# Shaping a minibinder for the helical face of BpoC

How does a small protein hold on to a surface that mixes oily side chains with polar ones? Burying hydrocarbon releases ordered water, but burying an amide or hydroxyl costs hydrogen bonds unless the partner replaces them. This largely helical site on the non-heme bromoperoxidase BpoC, from Bacteroidota, poses both problems at once.

The target sequence: MKAITKFTITGVLCAALFSTMANSCRNDNDFPTDQEAIVVNHNNAKTKFINVKGTDFAYRSWGKEWGTPLVLLPGTGGSMDDWDPAVTDGLAKQYQLIIFDNKGVASSKGNTPSTVQAMANDAIDFIKAMNLGKVNIMGFSMGGFVAQRIVLTEPALINKIILVDSGPKGAIGLANLPNIIAGSAGLSPEQSYLKFGFTDSQVSISAGKASYARVHLRTIDRDLALSDATSAAQFTAVLAWAQPDPEALNEIKNIKKPVLIVHGDKDLPISVQNAYNMKQNLENATLLEFADSGHAAFYQNYEAFLGKAVAFLAK

The starting minibinder, 64 residues long: MRHKLGFISREIASSLEELEDIIKENEEDIQVILELEVRDENGEPRKAIVVILKDGDVYLYREE

All structures and outcomes here are computed predictions rather than laboratory measurements. Each candidate makes one swap in the baseline, the best design so far, and is compared with it.

## 1. What does one more carbon do in V50I?

V50I is predicted to diminish binding. Val50, on the binder's second strand, only grazes the target's Pro178 and Leu239. Isoleucine might seem a natural way to close the gap, yet the candidate has no reliably modelled position on the target. The extra carbon may not fit, though there are no new contacts to confirm that.

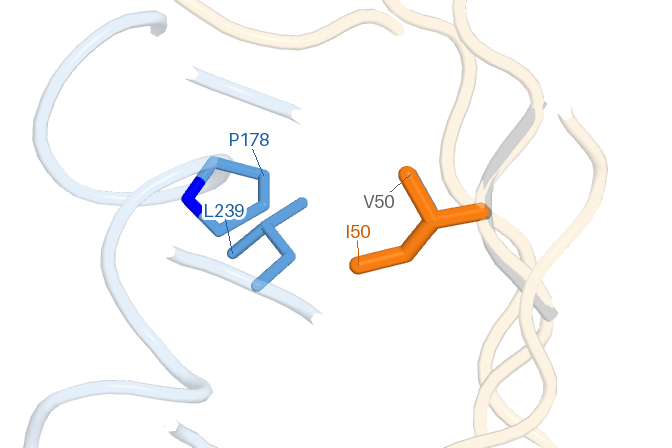
V50I beside target Pro178 and Leu239, with the old side chain in gray, the new one in orange and target residues in blue. The close-ups each come from a single predicted structure, whose polar contacts are dashed; the text follows the consensus of the predictions, so the two can differ.

## 2. How does Q31M fare on the first strand?

Predicted binding diminishes with Q31M. The binder's Gln31 lightly brushes target Ser114, Ala232, Ala233 and Thr236. Methionine offers similar reach without the amide, and leaves the binder's placement uncertain. Perhaps a polar tip is better company for the nearby hydroxyl groups.

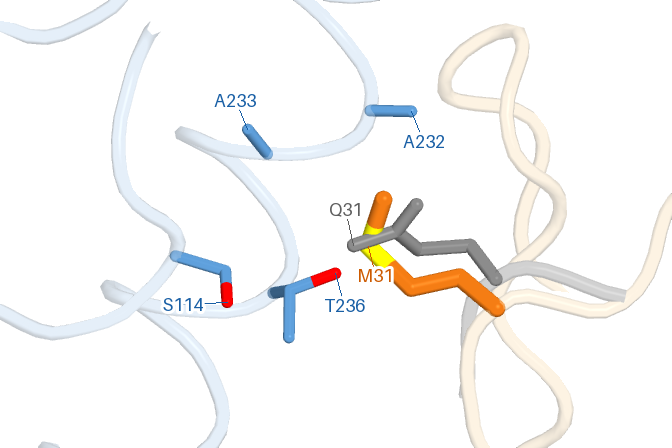
Q31M near target Ser114, Ala232, Ala233 and Thr236.

## 3. What about a shorter amide, with Q31N?

This swap is also expected to diminish binding. Asparagine keeps the amide of the binder's Gln31 but draws it closer to the backbone, and no convincing complex emerges. Taken with the methionine result, this suggests that both length and polarity matter here, however light the contacts look.

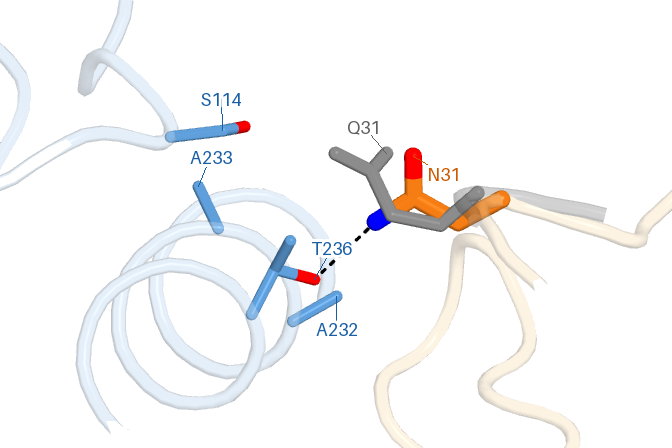
Q31N with target Ser114, Ala232, Ala233 and Thr236.

## 4. Does the charge removed by D55N matter?

D55N leaves predicted binding about the same. Asp55 sits in a binder loop, just within reach of the target's Asp228. Neutralizing it could ease repulsion between the acids, but no benefit appears, and the candidate's placement is too uncertain to say why. The baseline keeps aspartate.

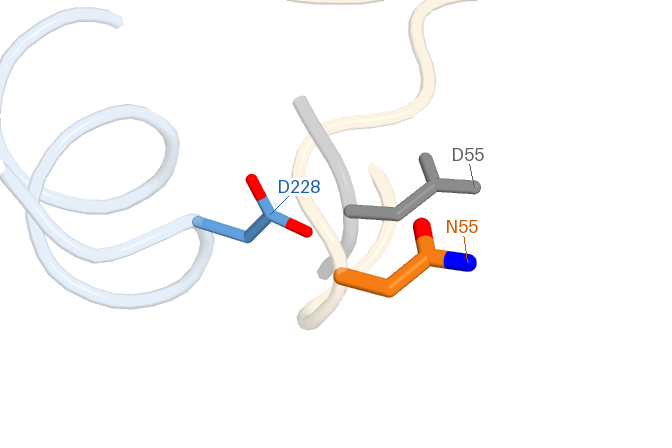
D55N next to target Asp228.

## 5. What happens when L34N makes a strand position polar?

The computed effect of L34N is diminished binding. Leu34, on the binder's first strand, rests against target Leu239, whereas the asparagine candidate lacks a dependable bound arrangement. An amide is probably a poor substitute for hydrocarbon here, since a leucine side chain offers it no hydrogen bond.

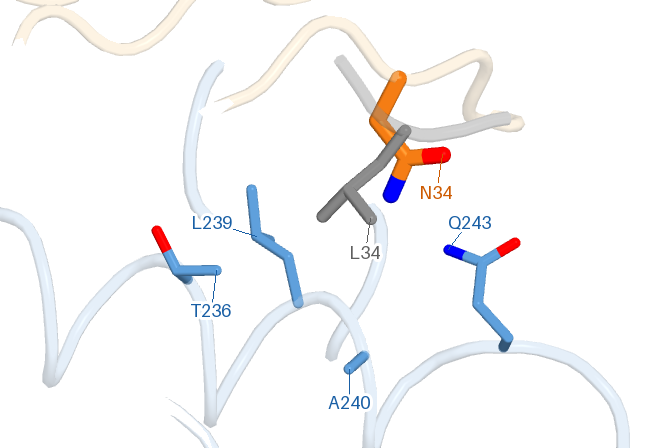
L34N among target Thr236, Leu239, Ala240 and Gln243.

## 6. How does the first strand take a ring in V32H?

V32H is predicted to diminish binding. The binder's Val32 lies against target Thr236, and with histidine the model cannot place the binder with confidence. Valine is compact and favors strands, so a larger, more polar ring may upset either the contact or the strand. The starting design remains the baseline.

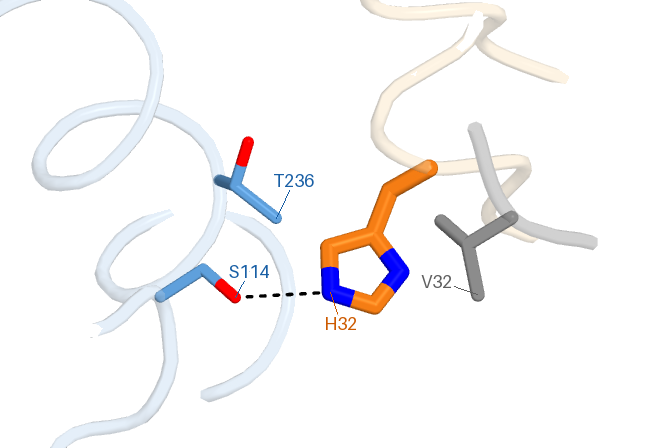
V32H beside target Ser114 and Thr236.

## 7. And a ring two positions along, with L34F?

L34F is predicted to boost binding, and this candidate becomes the baseline. Where the binder's Leu34 meets target Leu239, Phe34 spreads across Thr236, Leu239 and Ala240. Set beside L34N, this suggests that the helix rewards broad nonpolar coverage.

The binder also shifts. Its Val38 now meets target Asn176 and its Val50 settles against Pro178, while a backbone hydrogen bond between binder Glu35 and target Gln243 is lost. Some of the gain may come from this rearrangement.

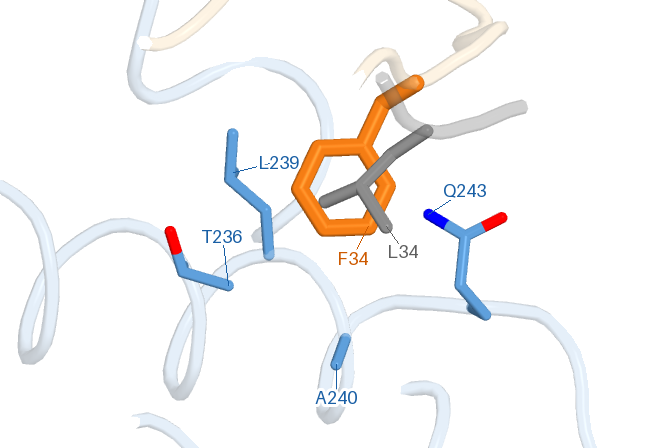
L34F among target Thr236, Leu239, Ala240 and Gln243.

## 8. What comes of trading charge for hydrocarbon in R39L?

Modelled binding gets a boost, so R39L is carried forward. Arg39, on the binder's first strand, makes backbone hydrogen bonds to target Asn176 and Asn179 and leans against Asn176. Leu39 does the same, as such bonds need no particular side chain. The binder moves, but these contacts do not explain the improvement.

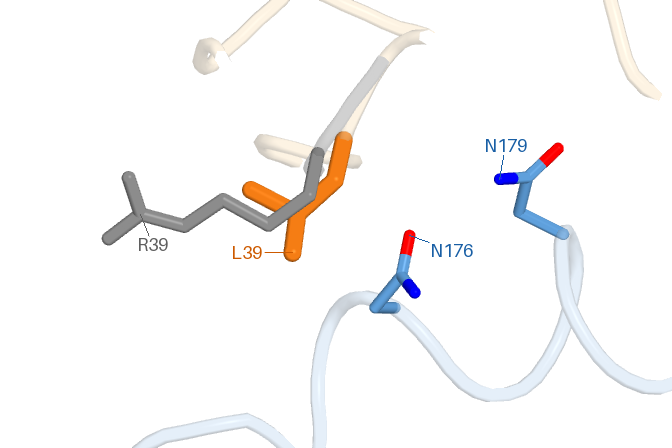
R39L alongside target Asn176 and Asn179.

## 9. Does moving a branch point matter in L60I?

It does: L60I is expected to diminish binding. Leu60, on the binder's third strand, nestles against target Pro178 and Asn179 and shares a backbone-to-backbone hydrogen bond with Thr5. Ile60 keeps Pro178 and picks up the target's Phe7, but loses Asn179 and that bond.

As the binder shifts, its Leu36 also parts from target Pro178, and its Val38 from Asn176. Branching nearer the backbone may alter how the whole sheet sits. Leu60 stays.

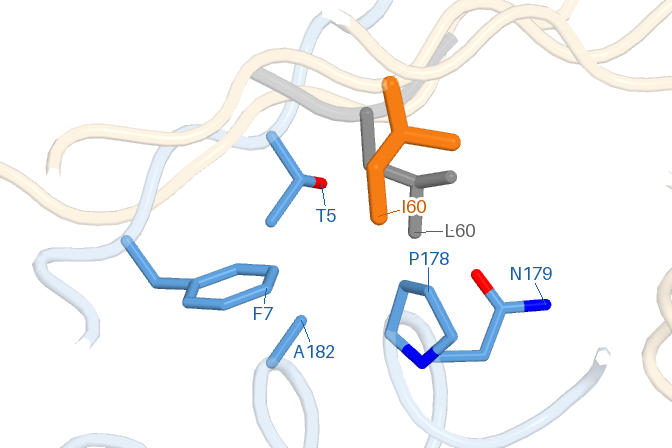
L60I with target Thr5, Phe7, Pro178, Asn179 and Ala182.

## 10. How does I52Y sit on the second strand?

Predicted binding diminishes sharply with I52Y. The binder's Ile52 fits against target Ala232 and Phe235, while tyrosine yields no trustworthy model of the complex. Its long ring may be too bulky, or its hydroxyl may be buried without a partner.

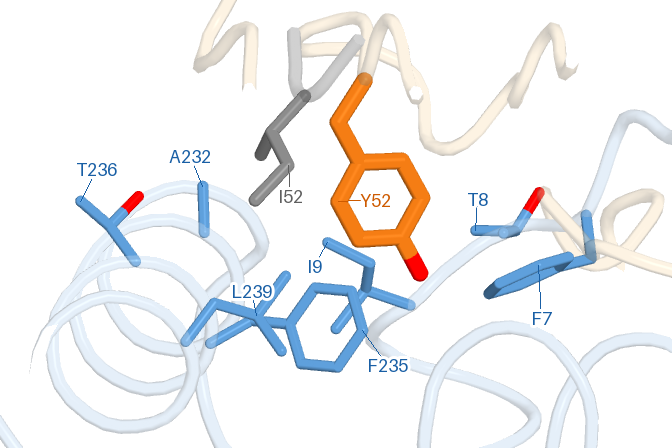
I52Y near target Ala232, Phe235, Thr236 and Leu239, with Phe7, Thr8 and Ile9 also drawn.

## 11. What follows when Y59A removes a ring?

Y59A is computed to diminish binding. Tyr59, on the binder's third strand, lies against Ile4 and Lys6 near the target's N-terminus and hydrogen-bonds to Lys6. Alanine keeps no lasting contact, and the binder shifts. Losing both the ring's surface and the hydrogen bond plausibly accounts for the cost, and tyrosine is retained.

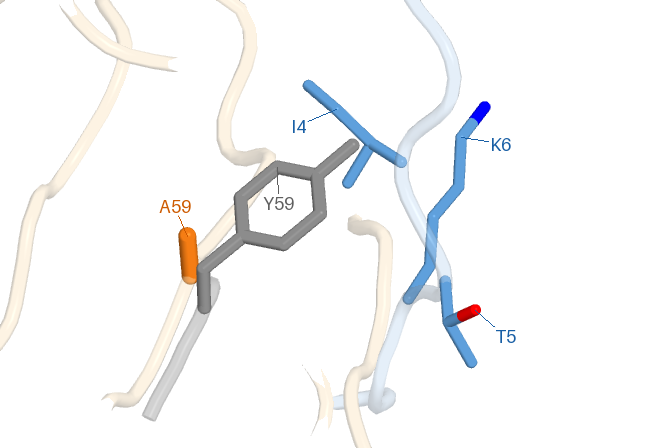
Y59A beside target Ile4, Thr5 and Lys6.

## 12. What does trimming a carbon do in I52V?

Predicted binding is essentially unchanged by I52V. Although the binder moves, its Val52 meets target Ala232 and Phe235 just as isoleucine does. Together with I52Y, this points to a position suited to compact, branched hydrocarbon. Ile52 remains in the baseline.

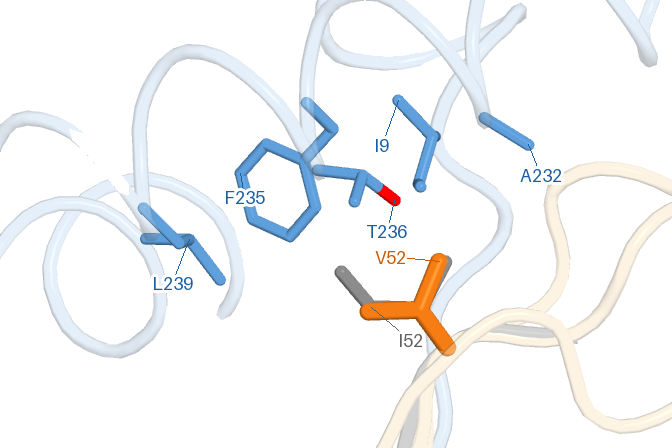
I52V with target Ile9, Ala232, Phe235, Thr236 and Leu239.

## 13. How does a loop respond to the acid in G6D?

With G6D, modelled binding holds about level. Neither glycine nor aspartate at this binder loop position touches the target consistently. The binder shifts so that its Glu64 contacts target Met1 and Lys2 and hydrogen-bonds to the Met1 backbone. These additions bring no clear benefit, and the swap is set aside.

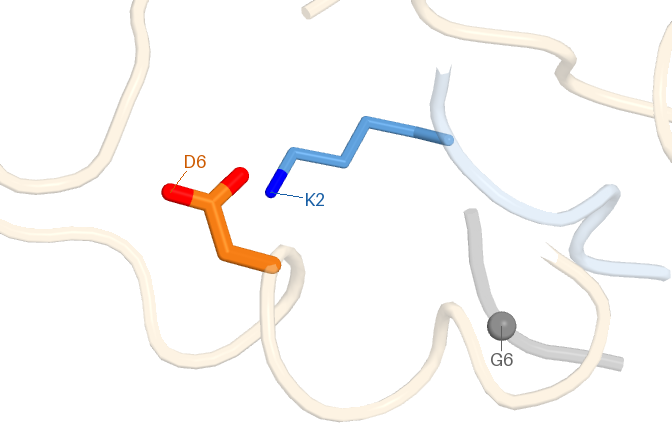
G6D shown with target Lys2.

## 14. What changes when R10I puts hydrocarbon in a loop?

R10I is predicted to boost binding greatly, and it joins the baseline. The binder's Arg10 has no stable partner on the target. With the swap, the binder repositions and Ile10 tucks against target Pro178, Ile181, Ala182 and Phe235. All are nonpolar, so isoleucine probably covers a patch where burying arginine's charge would be costly.

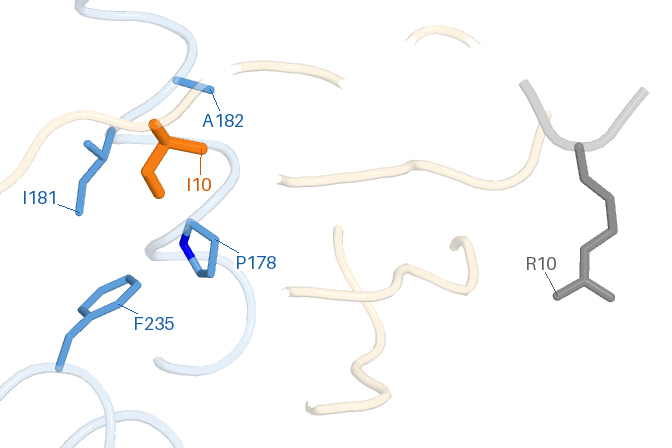
R10I with target Pro178, Ile181, Ala182 and Phe235.

## What this target wants from a binder

The best design of the series carries R10I/L34F/R39L. It is predicted to bind far better than the start, and its interface is modelled with confidence.

Its sequence: MRHKLGFISIEIASSLEELEDIIKENEEDIQVIFELEVLDENGEPRKAIVVILKDGDVYLYREE

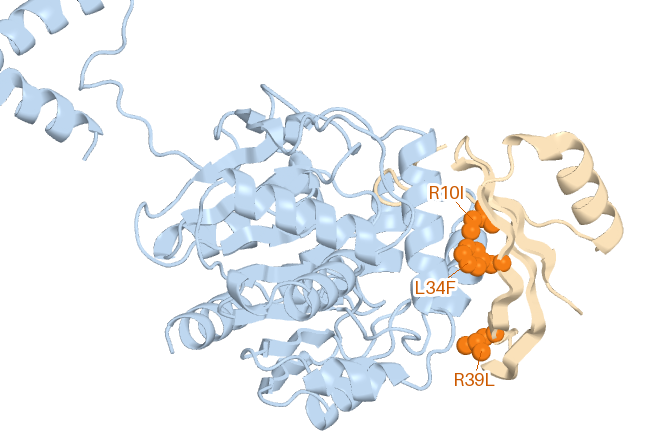
The whole final complex, with the target in pale blue, the binder in pale orange and side chains that differ from the start as orange spheres.

The predictions favor nonpolar coverage of the target's helices, sized to each position. On the binder, that means isoleucine at loop position 10 for the patch between target Pro178 and Phe235, phenylalanine at 34 beside Leu239, and isoleucine or valine at 52 against Ala232 and Phe235. The binder's Ile8, Ile12, Val32, Leu36, Val38, Val50, Val58 and Leu60 extend this surface.

Hydrogen bonds center on target Asn176 and Asn179. Both engage the backbone of binder position 39, where leucine is favored over arginine, and Asn179 also pairs with binder Arg62. Glutamine is preferred at binder position 31. Tyrosine is preferred to alanine at 59, although its contacts with the target's N-terminus do not feature in the final interface.

On the binder, the predictions argue against asparagine at 34, histidine at 32 and especially tyrosine at 52. Even isoleucine is disfavored at 50 and 60, so the shape of a side chain appears to matter along with its oiliness.